# Editing a minibinder against a NIPSNAP family protein

The target is a NIPSNAP family protein from Devosia ginsengisoli.

Target sequence: MFVEQRVYTLKPGATPAFLDYYEQNGRAVQIGHLGNPVGYYSTEIGPLNQMVMSWYYASLDERTRKRQQLASDPEWMAYLKHAREWVTTQHTTILKPAPFFTEHLQAYIHRGRKS

Starting binder: SFQEEAAKELASIIIILEDGLEAVFQGIKVVIDLDGEKIDLSSKEHRKKALDAIEDRLNAIKKELKDNGVTSAAVLRQLEAAYKYLEKVKAETD

All structures and binding effects described here were computed, not measured.

## 1. Positions 18, 28 and 77

The first variant changed E to R at position 18 (helix 1), I to V at 28 (a loop) and R to K at 77 (helix 3). E18 and R77 had formed salt bridges with target R63 and D61 respectively, while I28 lay against target V87 and T88.

It ranked far worse than the starting design, which remained the reference, and could not be placed reliably on the target. Reversing the charge opposite R63 is a plausible cause, though untested alone.

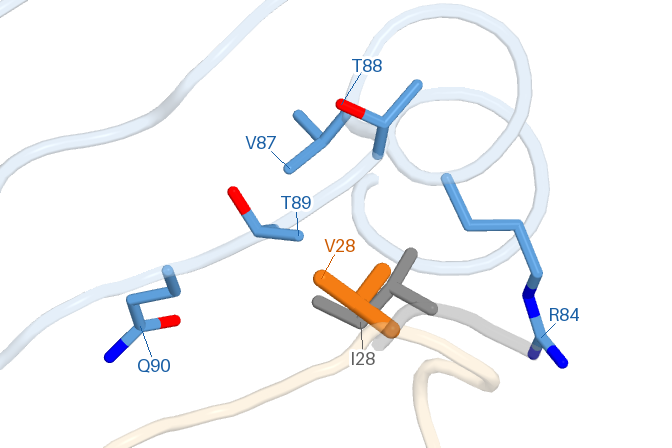
I to V at position 28 near target V87 and T88, with the old side chain gray, the new one orange and target residues blue. Here and below, any dashes link polar atoms that lie close in one sampled model; some don't hold up in repeat predictions, and the text doesn't count them.

## 2. Position 78

Q became M at position 78, in helix 3. The glutamine had touched target L60 and D61 and hydrogen-bonded to T64.

The modelled interface improved, making this the reference. Methionine gave up the hydrogen bond but kept the other contacts, and binder I28 reached target R84. A nonpolar side chain probably suits the neighboring leucine better than an amide does.

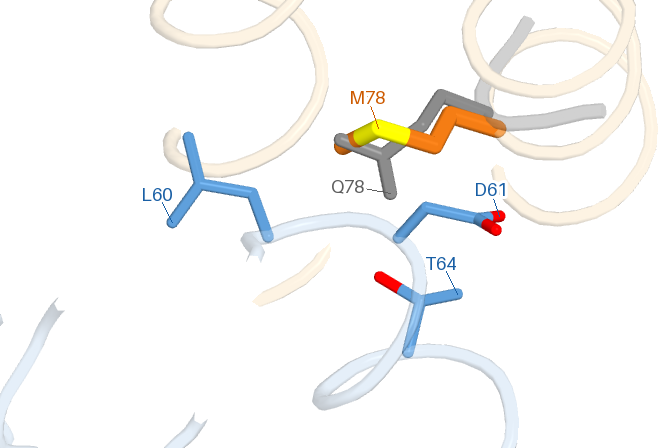
Q to M at position 78, with target L60, D61 and T64.

## 3. Position 77

R became Y at position 77. The arginine had paired with target D61 while sitting near the positively charged R65.

This variant came out behind in the prediction. Tyrosine rested on target T64 and R65 and hydrogen-bonded to Q68, apparently too little to replace the salt bridge. Binder K29 also lost a backbone hydrogen bond to target Q90.

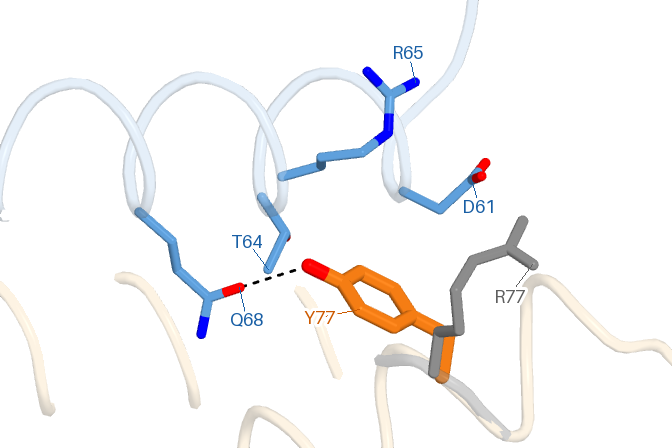
R to Y at position 77, with target D61, T64, R65 and Q68.

## 4. Positions 22, 29 and 74

The edits were E to D at position 22 (helix 1), K to L at 29 (strand 1) and A to R at 74 (helix 3). E22 had paired with target R6, and A74 touched target D61. K29 contacted target T89 and made backbone hydrogen bonds with T88 and Q90.

Predicted binding was much weaker. R74 still touched target D61, but D22 only grazed R6, and L29 lost the bond to Q90. Both losses may have contributed.

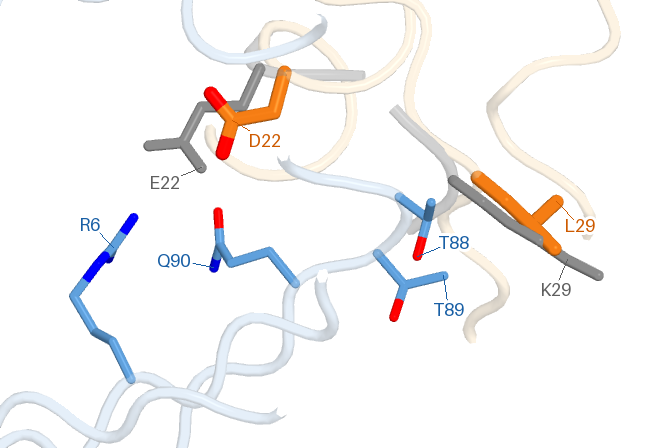
K to L at position 29 and E to D at 22, with target R6, T88, T89 and Q90.

## 5. Positions 15, 29 and 74

This variant changed I to L at position 15 (helix 1), K to R at 29 and A to L at 74. I15 had nestled against target R63, T92 and I94, K29 ran alongside the target's strand, and A74 met D61.

It ranked far worse, with no dependable binding position. Leucine's different branching might fit poorly at 15, or its bulk at 74.

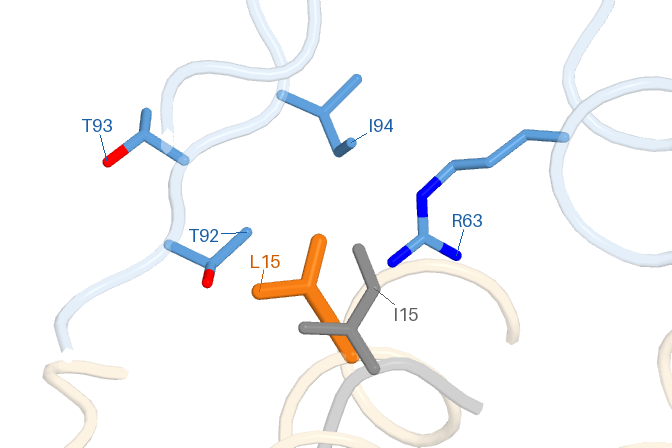
I to L at position 15, with target R63, T92 and I94.

## 6. Positions 26, 78 and 92

Q became A at position 26 (helix 1), M became Q at 78, and E became D at 92 (helix 3). Q26 had touched target L80, M78 touched L60 and D61, and E92 had no lasting partner.

The modelled interface deteriorated. A26 met target R84, and binder E22 lost its bridge to R6. Q78 regained the hydrogen bond to target T64 but left L60, consistent with the earlier preference for methionine.

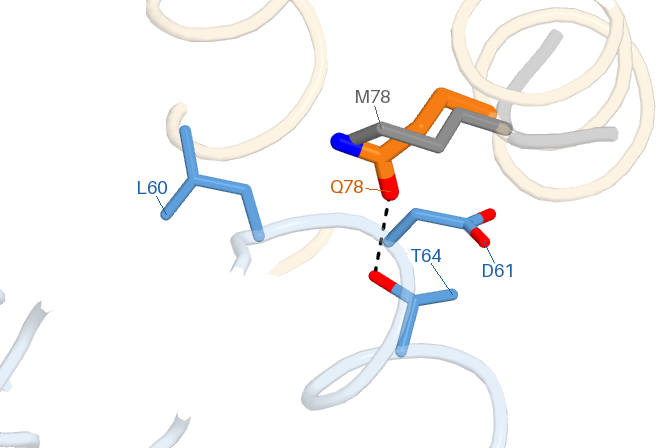
M to Q at position 78, with target L60, D61 and T64.

## 7. Positions 22, 28 and 81

Three edits introduced leucine: E to L at position 22, I to L at 28 and A to L at 81 (helix 3). E22 had bridged to target R6, I28 contacted R84 and V87, and A81 skimmed T64 and Q68.

The variant ranked worse. L81 settled against target T64 and Q68, but the R6 bridge, the loop's contact with R84 and the backbone bond to Q90 disappeared, probably outweighing that gain.

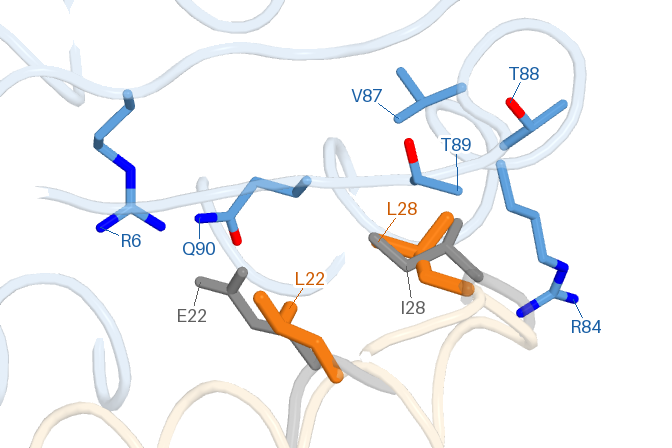
I to L at position 28 and E to L at 22, with target R6, R84, V87 and Q90.

## 8. Position 85

Y became E at position 85, where helix 3 had leaned on target Q68.

The ranking was essentially unchanged, so the reference stayed. Glutamate found no regular partner, while binder E22 switched from target R6 to R84. The tyrosine's contact seems dispensable.

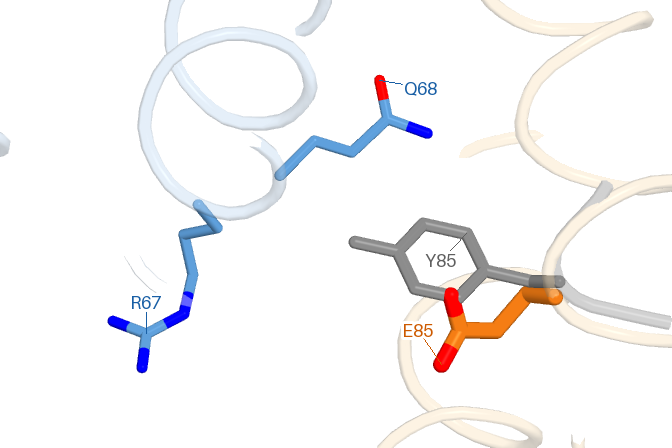
Y to E at position 85, with target R67 and Q68.

## 9. Positions 15, 28 and 74

The edits were I to R at position 15, I to L at 28 and A to K at 74. I15 had contacted target R63, T92 and I94, I28 touched R84 and V87, and A74 touched D61.

This came out far behind, and the prediction settled on no clear arrangement. Arginine at 15 is a likely culprit, bringing positive charge to a partly nonpolar site beside target R63.

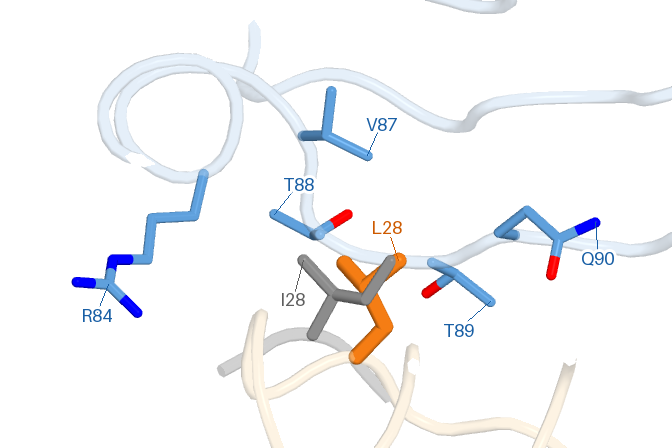
I to L at position 28, with target R84, V87 and T89.

## 10. Positions 18, 77 and 78

E became Y at position 18, R became N at 77, and M became E at 78. The first two had bridged to target R63 and D61, and the methionine lay on L60 and D61.

The variant ranked far worse and lacked a trustworthy bound structure. Removing two salt-bridging residues while placing an acid near target D61 could explain that.

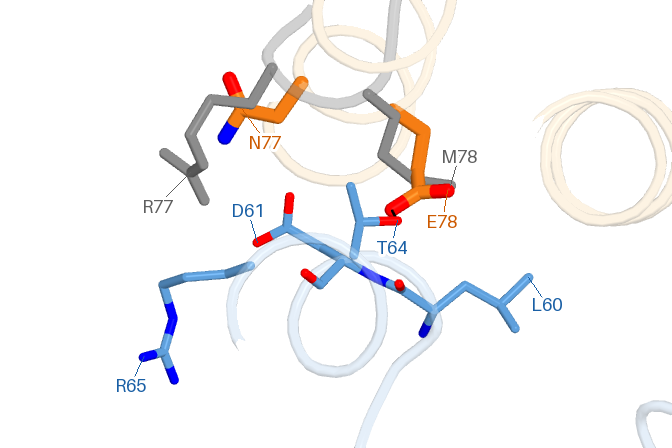
M to E at position 78 and R to N at 77, with target L60, D61 and R65.

## 11. Position 11

A became H at position 11, in helix 1, where alanine had sat against target L60.

The modelled interface deteriorated sharply. Histidine kept that contact and hydrogen-bonded to target D61, but binder M78 lost L60 and A74 lost D61. The ring probably crowded helix 3 off its contacts.

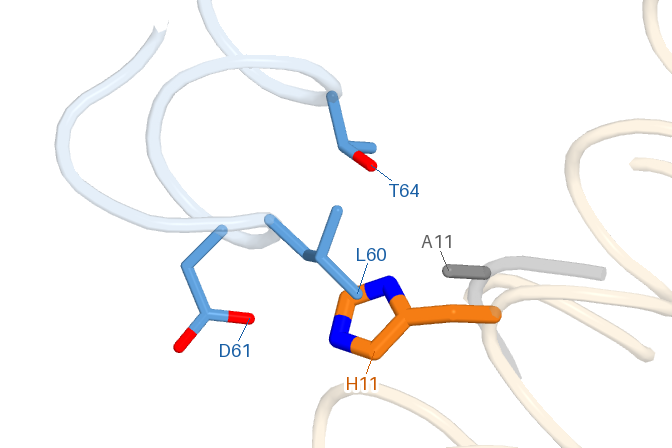
A to H at position 11, with target L60, D61 and T64.

## 12. Positions 28, 77 and 81

This variant changed I to M at position 28, R to V at 77 and A to Y at 81. I28 had touched target R84 and V87, R77 paired with D61, and A81 brushed T64 and Q68.

It was predicted to bind far more weakly. Y81 pressed against target T64 and Q68, but M28 touched only T89 and V77 held nothing consistently. Losing both the loop's usual contacts and the D61 bridge was probably costly.

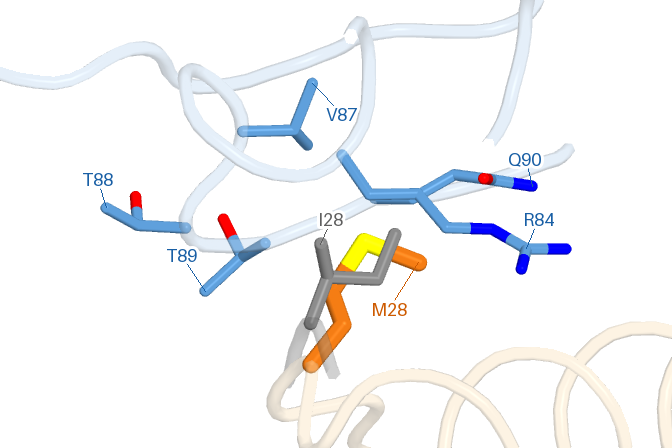
I to M at position 28, with target R84, V87 and T89.

## 13. Positions 14, 22 and 74

I became P at position 14 (helix 1), E became M at 22, and A became Y at 74. The old residues had contacted target T64, R6 and D61 respectively.

The variant ranked far worse, and its placement was uncertain. Proline may have disrupted the helix, or tyrosine may have been too bulky.

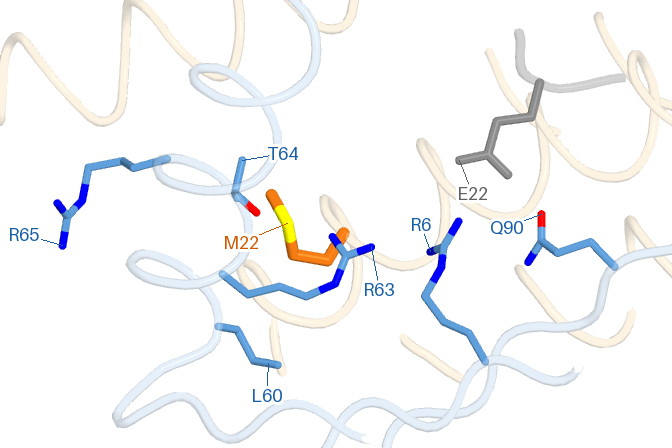
E to M at position 22, laid onto the reference pose, with target R6 and Q90.

## 14. Positions 11, 22 and 78

The edits were A to P at position 11, E to D at 22 and M to Q at 78. A11 and M78 had both touched target L60, M78 also met D61, and E22 paired with R6.

The result fell far behind in the prediction. P11 still touched target L60, D22 bonded to R6 and Q90, and Q78 hydrogen-bonded to T64 and the L60 backbone. Helix strain from proline and the loss of methionine may have outweighed these bonds.

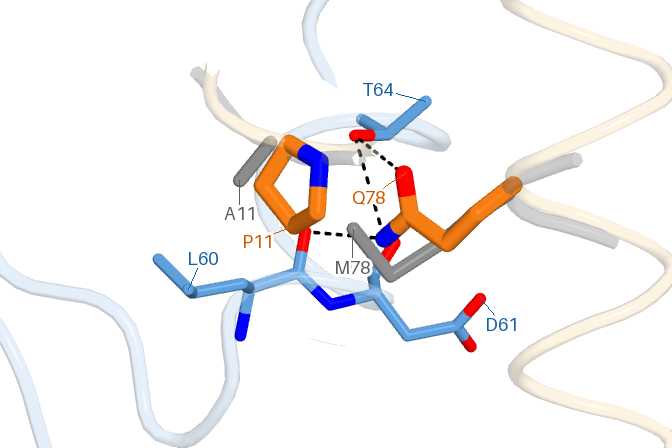
M to Q at position 78 and A to P at 11, with target L60, D61 and T64.

## 15. Positions 18, 19 and 22

Along helix 1, E became K at position 18, D became Y at 19, and E became K at 22. The glutamates had paired with target R63 and R6, while D19 lightly touched Q90 and T92.

This ranked far worse and yielded no convincing complex. The lysines were probably repelled by the target's arginines.

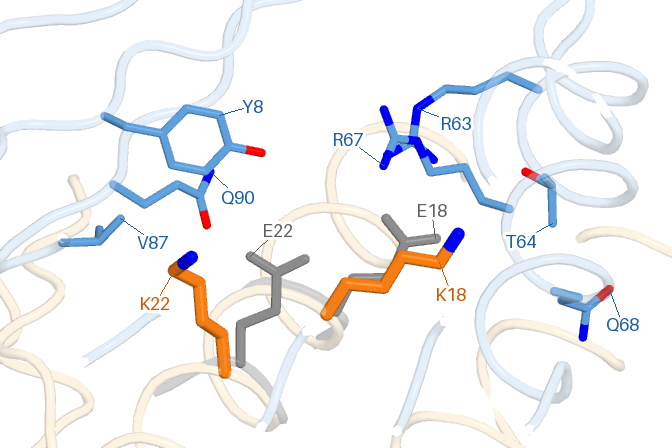
E to K at positions 22 and 18, laid onto the reference pose, with target R63, R67 and Q90.

## 16. Positions 22, 25 and 26

This variant changed E to M at position 22, F to L at 25 and Q to G at 26, all in helix 1. E22 had bridged to target R6, F25 grazed R84, and Q26 touched L80.

It was predicted to bind more tightly and became the reference. M22 lay against target L80 and R84, L25 against R84, and G26 only brushed R84. Binder D19 gained a hydrogen bond to target T92, and I28 reached T89. Closer packing around R84 may explain the gain, though no edit was isolated.

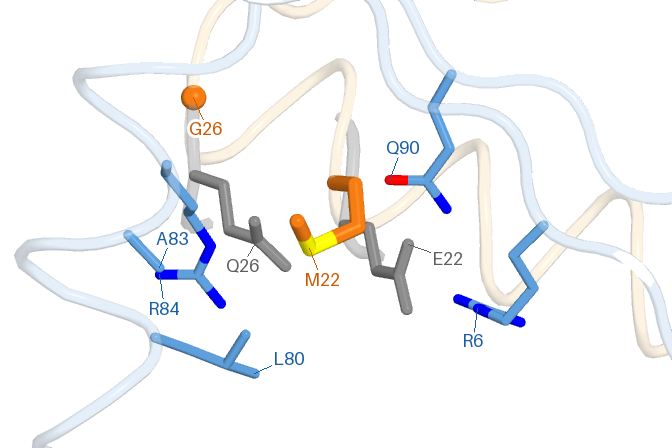
E to M at position 22 and Q to G at 26, with target R6, L80 and R84.

## 17. Position 28

I became Q at position 28, which had contacted target R84, V87 and T89.

The variant ranked worse. Glutamine made only glancing contacts, and neighboring K29 lost target T89 and its backbone bond to Q90. Isoleucine's branched, nonpolar shape probably helps hold the strands together.

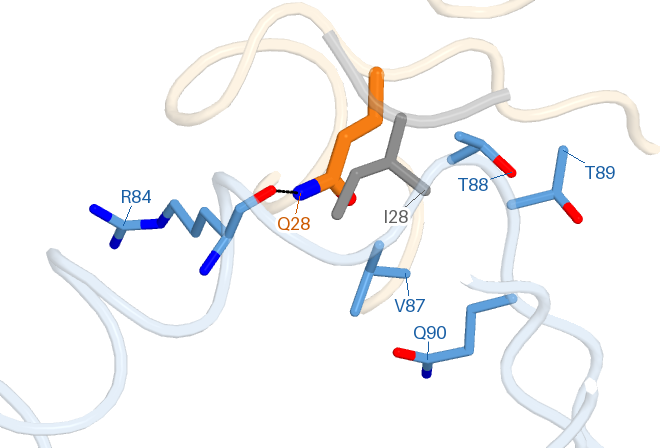
I to Q at position 28, with target R84, V87, T88 and T89.

## 18. Positions 18, 28 and 77

E became I at position 18, I became Y at 28, and R became A at 77. E18 and R77 had bridged to target R63 and D61, and I28 lay on R84, V87 and T89.

This came out far behind, without a credible predicted complex. Removing both bridging residues and enlarging the loop residue could each have hurt.

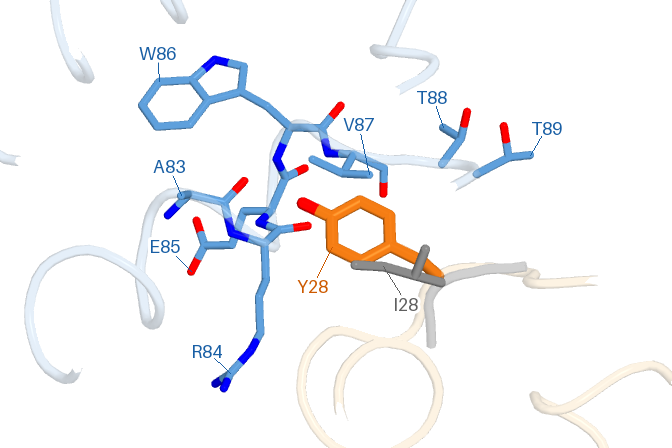
I to Y at position 28, laid onto the reference pose, with target R84, V87 and T89.

## 19. Positions 22, 61 and 85

The edits were M to D at position 22, I to L at 61 (helix 2) and Y to I at 85. M22 had touched target L80 and R84, Y85 touched Q68, and I61 had no lasting target contact.

The modelled interface improved, and this became the reference. D22 bridged to target R84 and hydrogen-bonded to Q90, while binder D19 paired with target R6 and E18 added R67. L61 and I85 stayed off the target. The charge network probably helped, though D22 was never tested alone and also appeared in two much poorer variants.

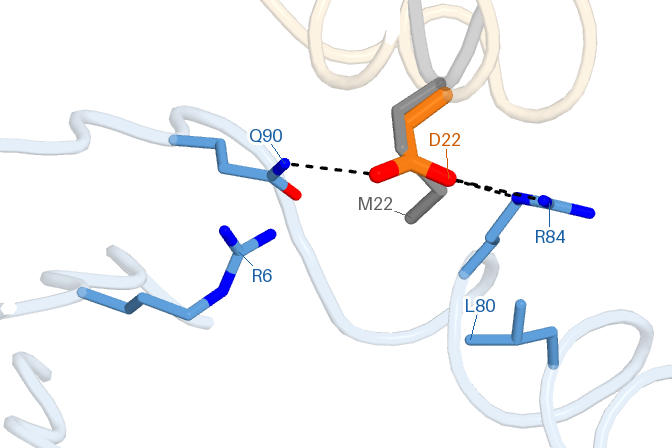
M to D at position 22, with target R6, L80, R84 and Q90.

## The resulting design

Variant 19 was the overall best and ranked far better than the start, with a confidently predicted interface. It carried D22, L25, G26, L61, M78 and I85.

Its sequence: SFQEEAAKELASIIIILEDGLDAVLGGIKVVIDLDGEKIDLSSKEHRKKALDAIEDRLNALKKELKDNGVTSAAVLRMLEAAYKILEKVKAETD

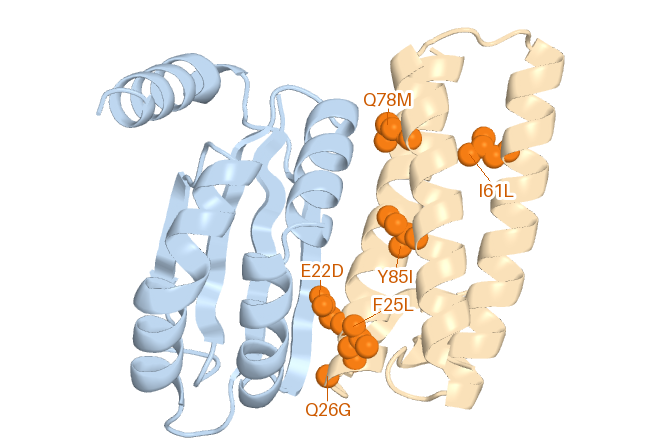
The final complex, with the target pale blue, the binder pale orange and side chains that differ from the start as orange spheres.

## What the predictions favor

The predictions favor acids at binder positions 18, 19 and 22, facing target R63, R67, R6 and R84, although methionine also served at 22. Nearby, they favor I15 against target T92 and I94, L25 against R84, and I28 beside V87, with the backbone of K29 paired to target T88 and Q90.

Around target L60 and D61, single edits support a small residue at binder position 11, arginine at 77 and methionine at 78. Position 85 appears tolerant.

Bulk at 11, a polar residue at 28 and loss of the D61 salt bridge look best avoided. So do positive charges facing the target's arginines, prolines in helix 1 and large residues at 74, though that evidence comes only from combined edits.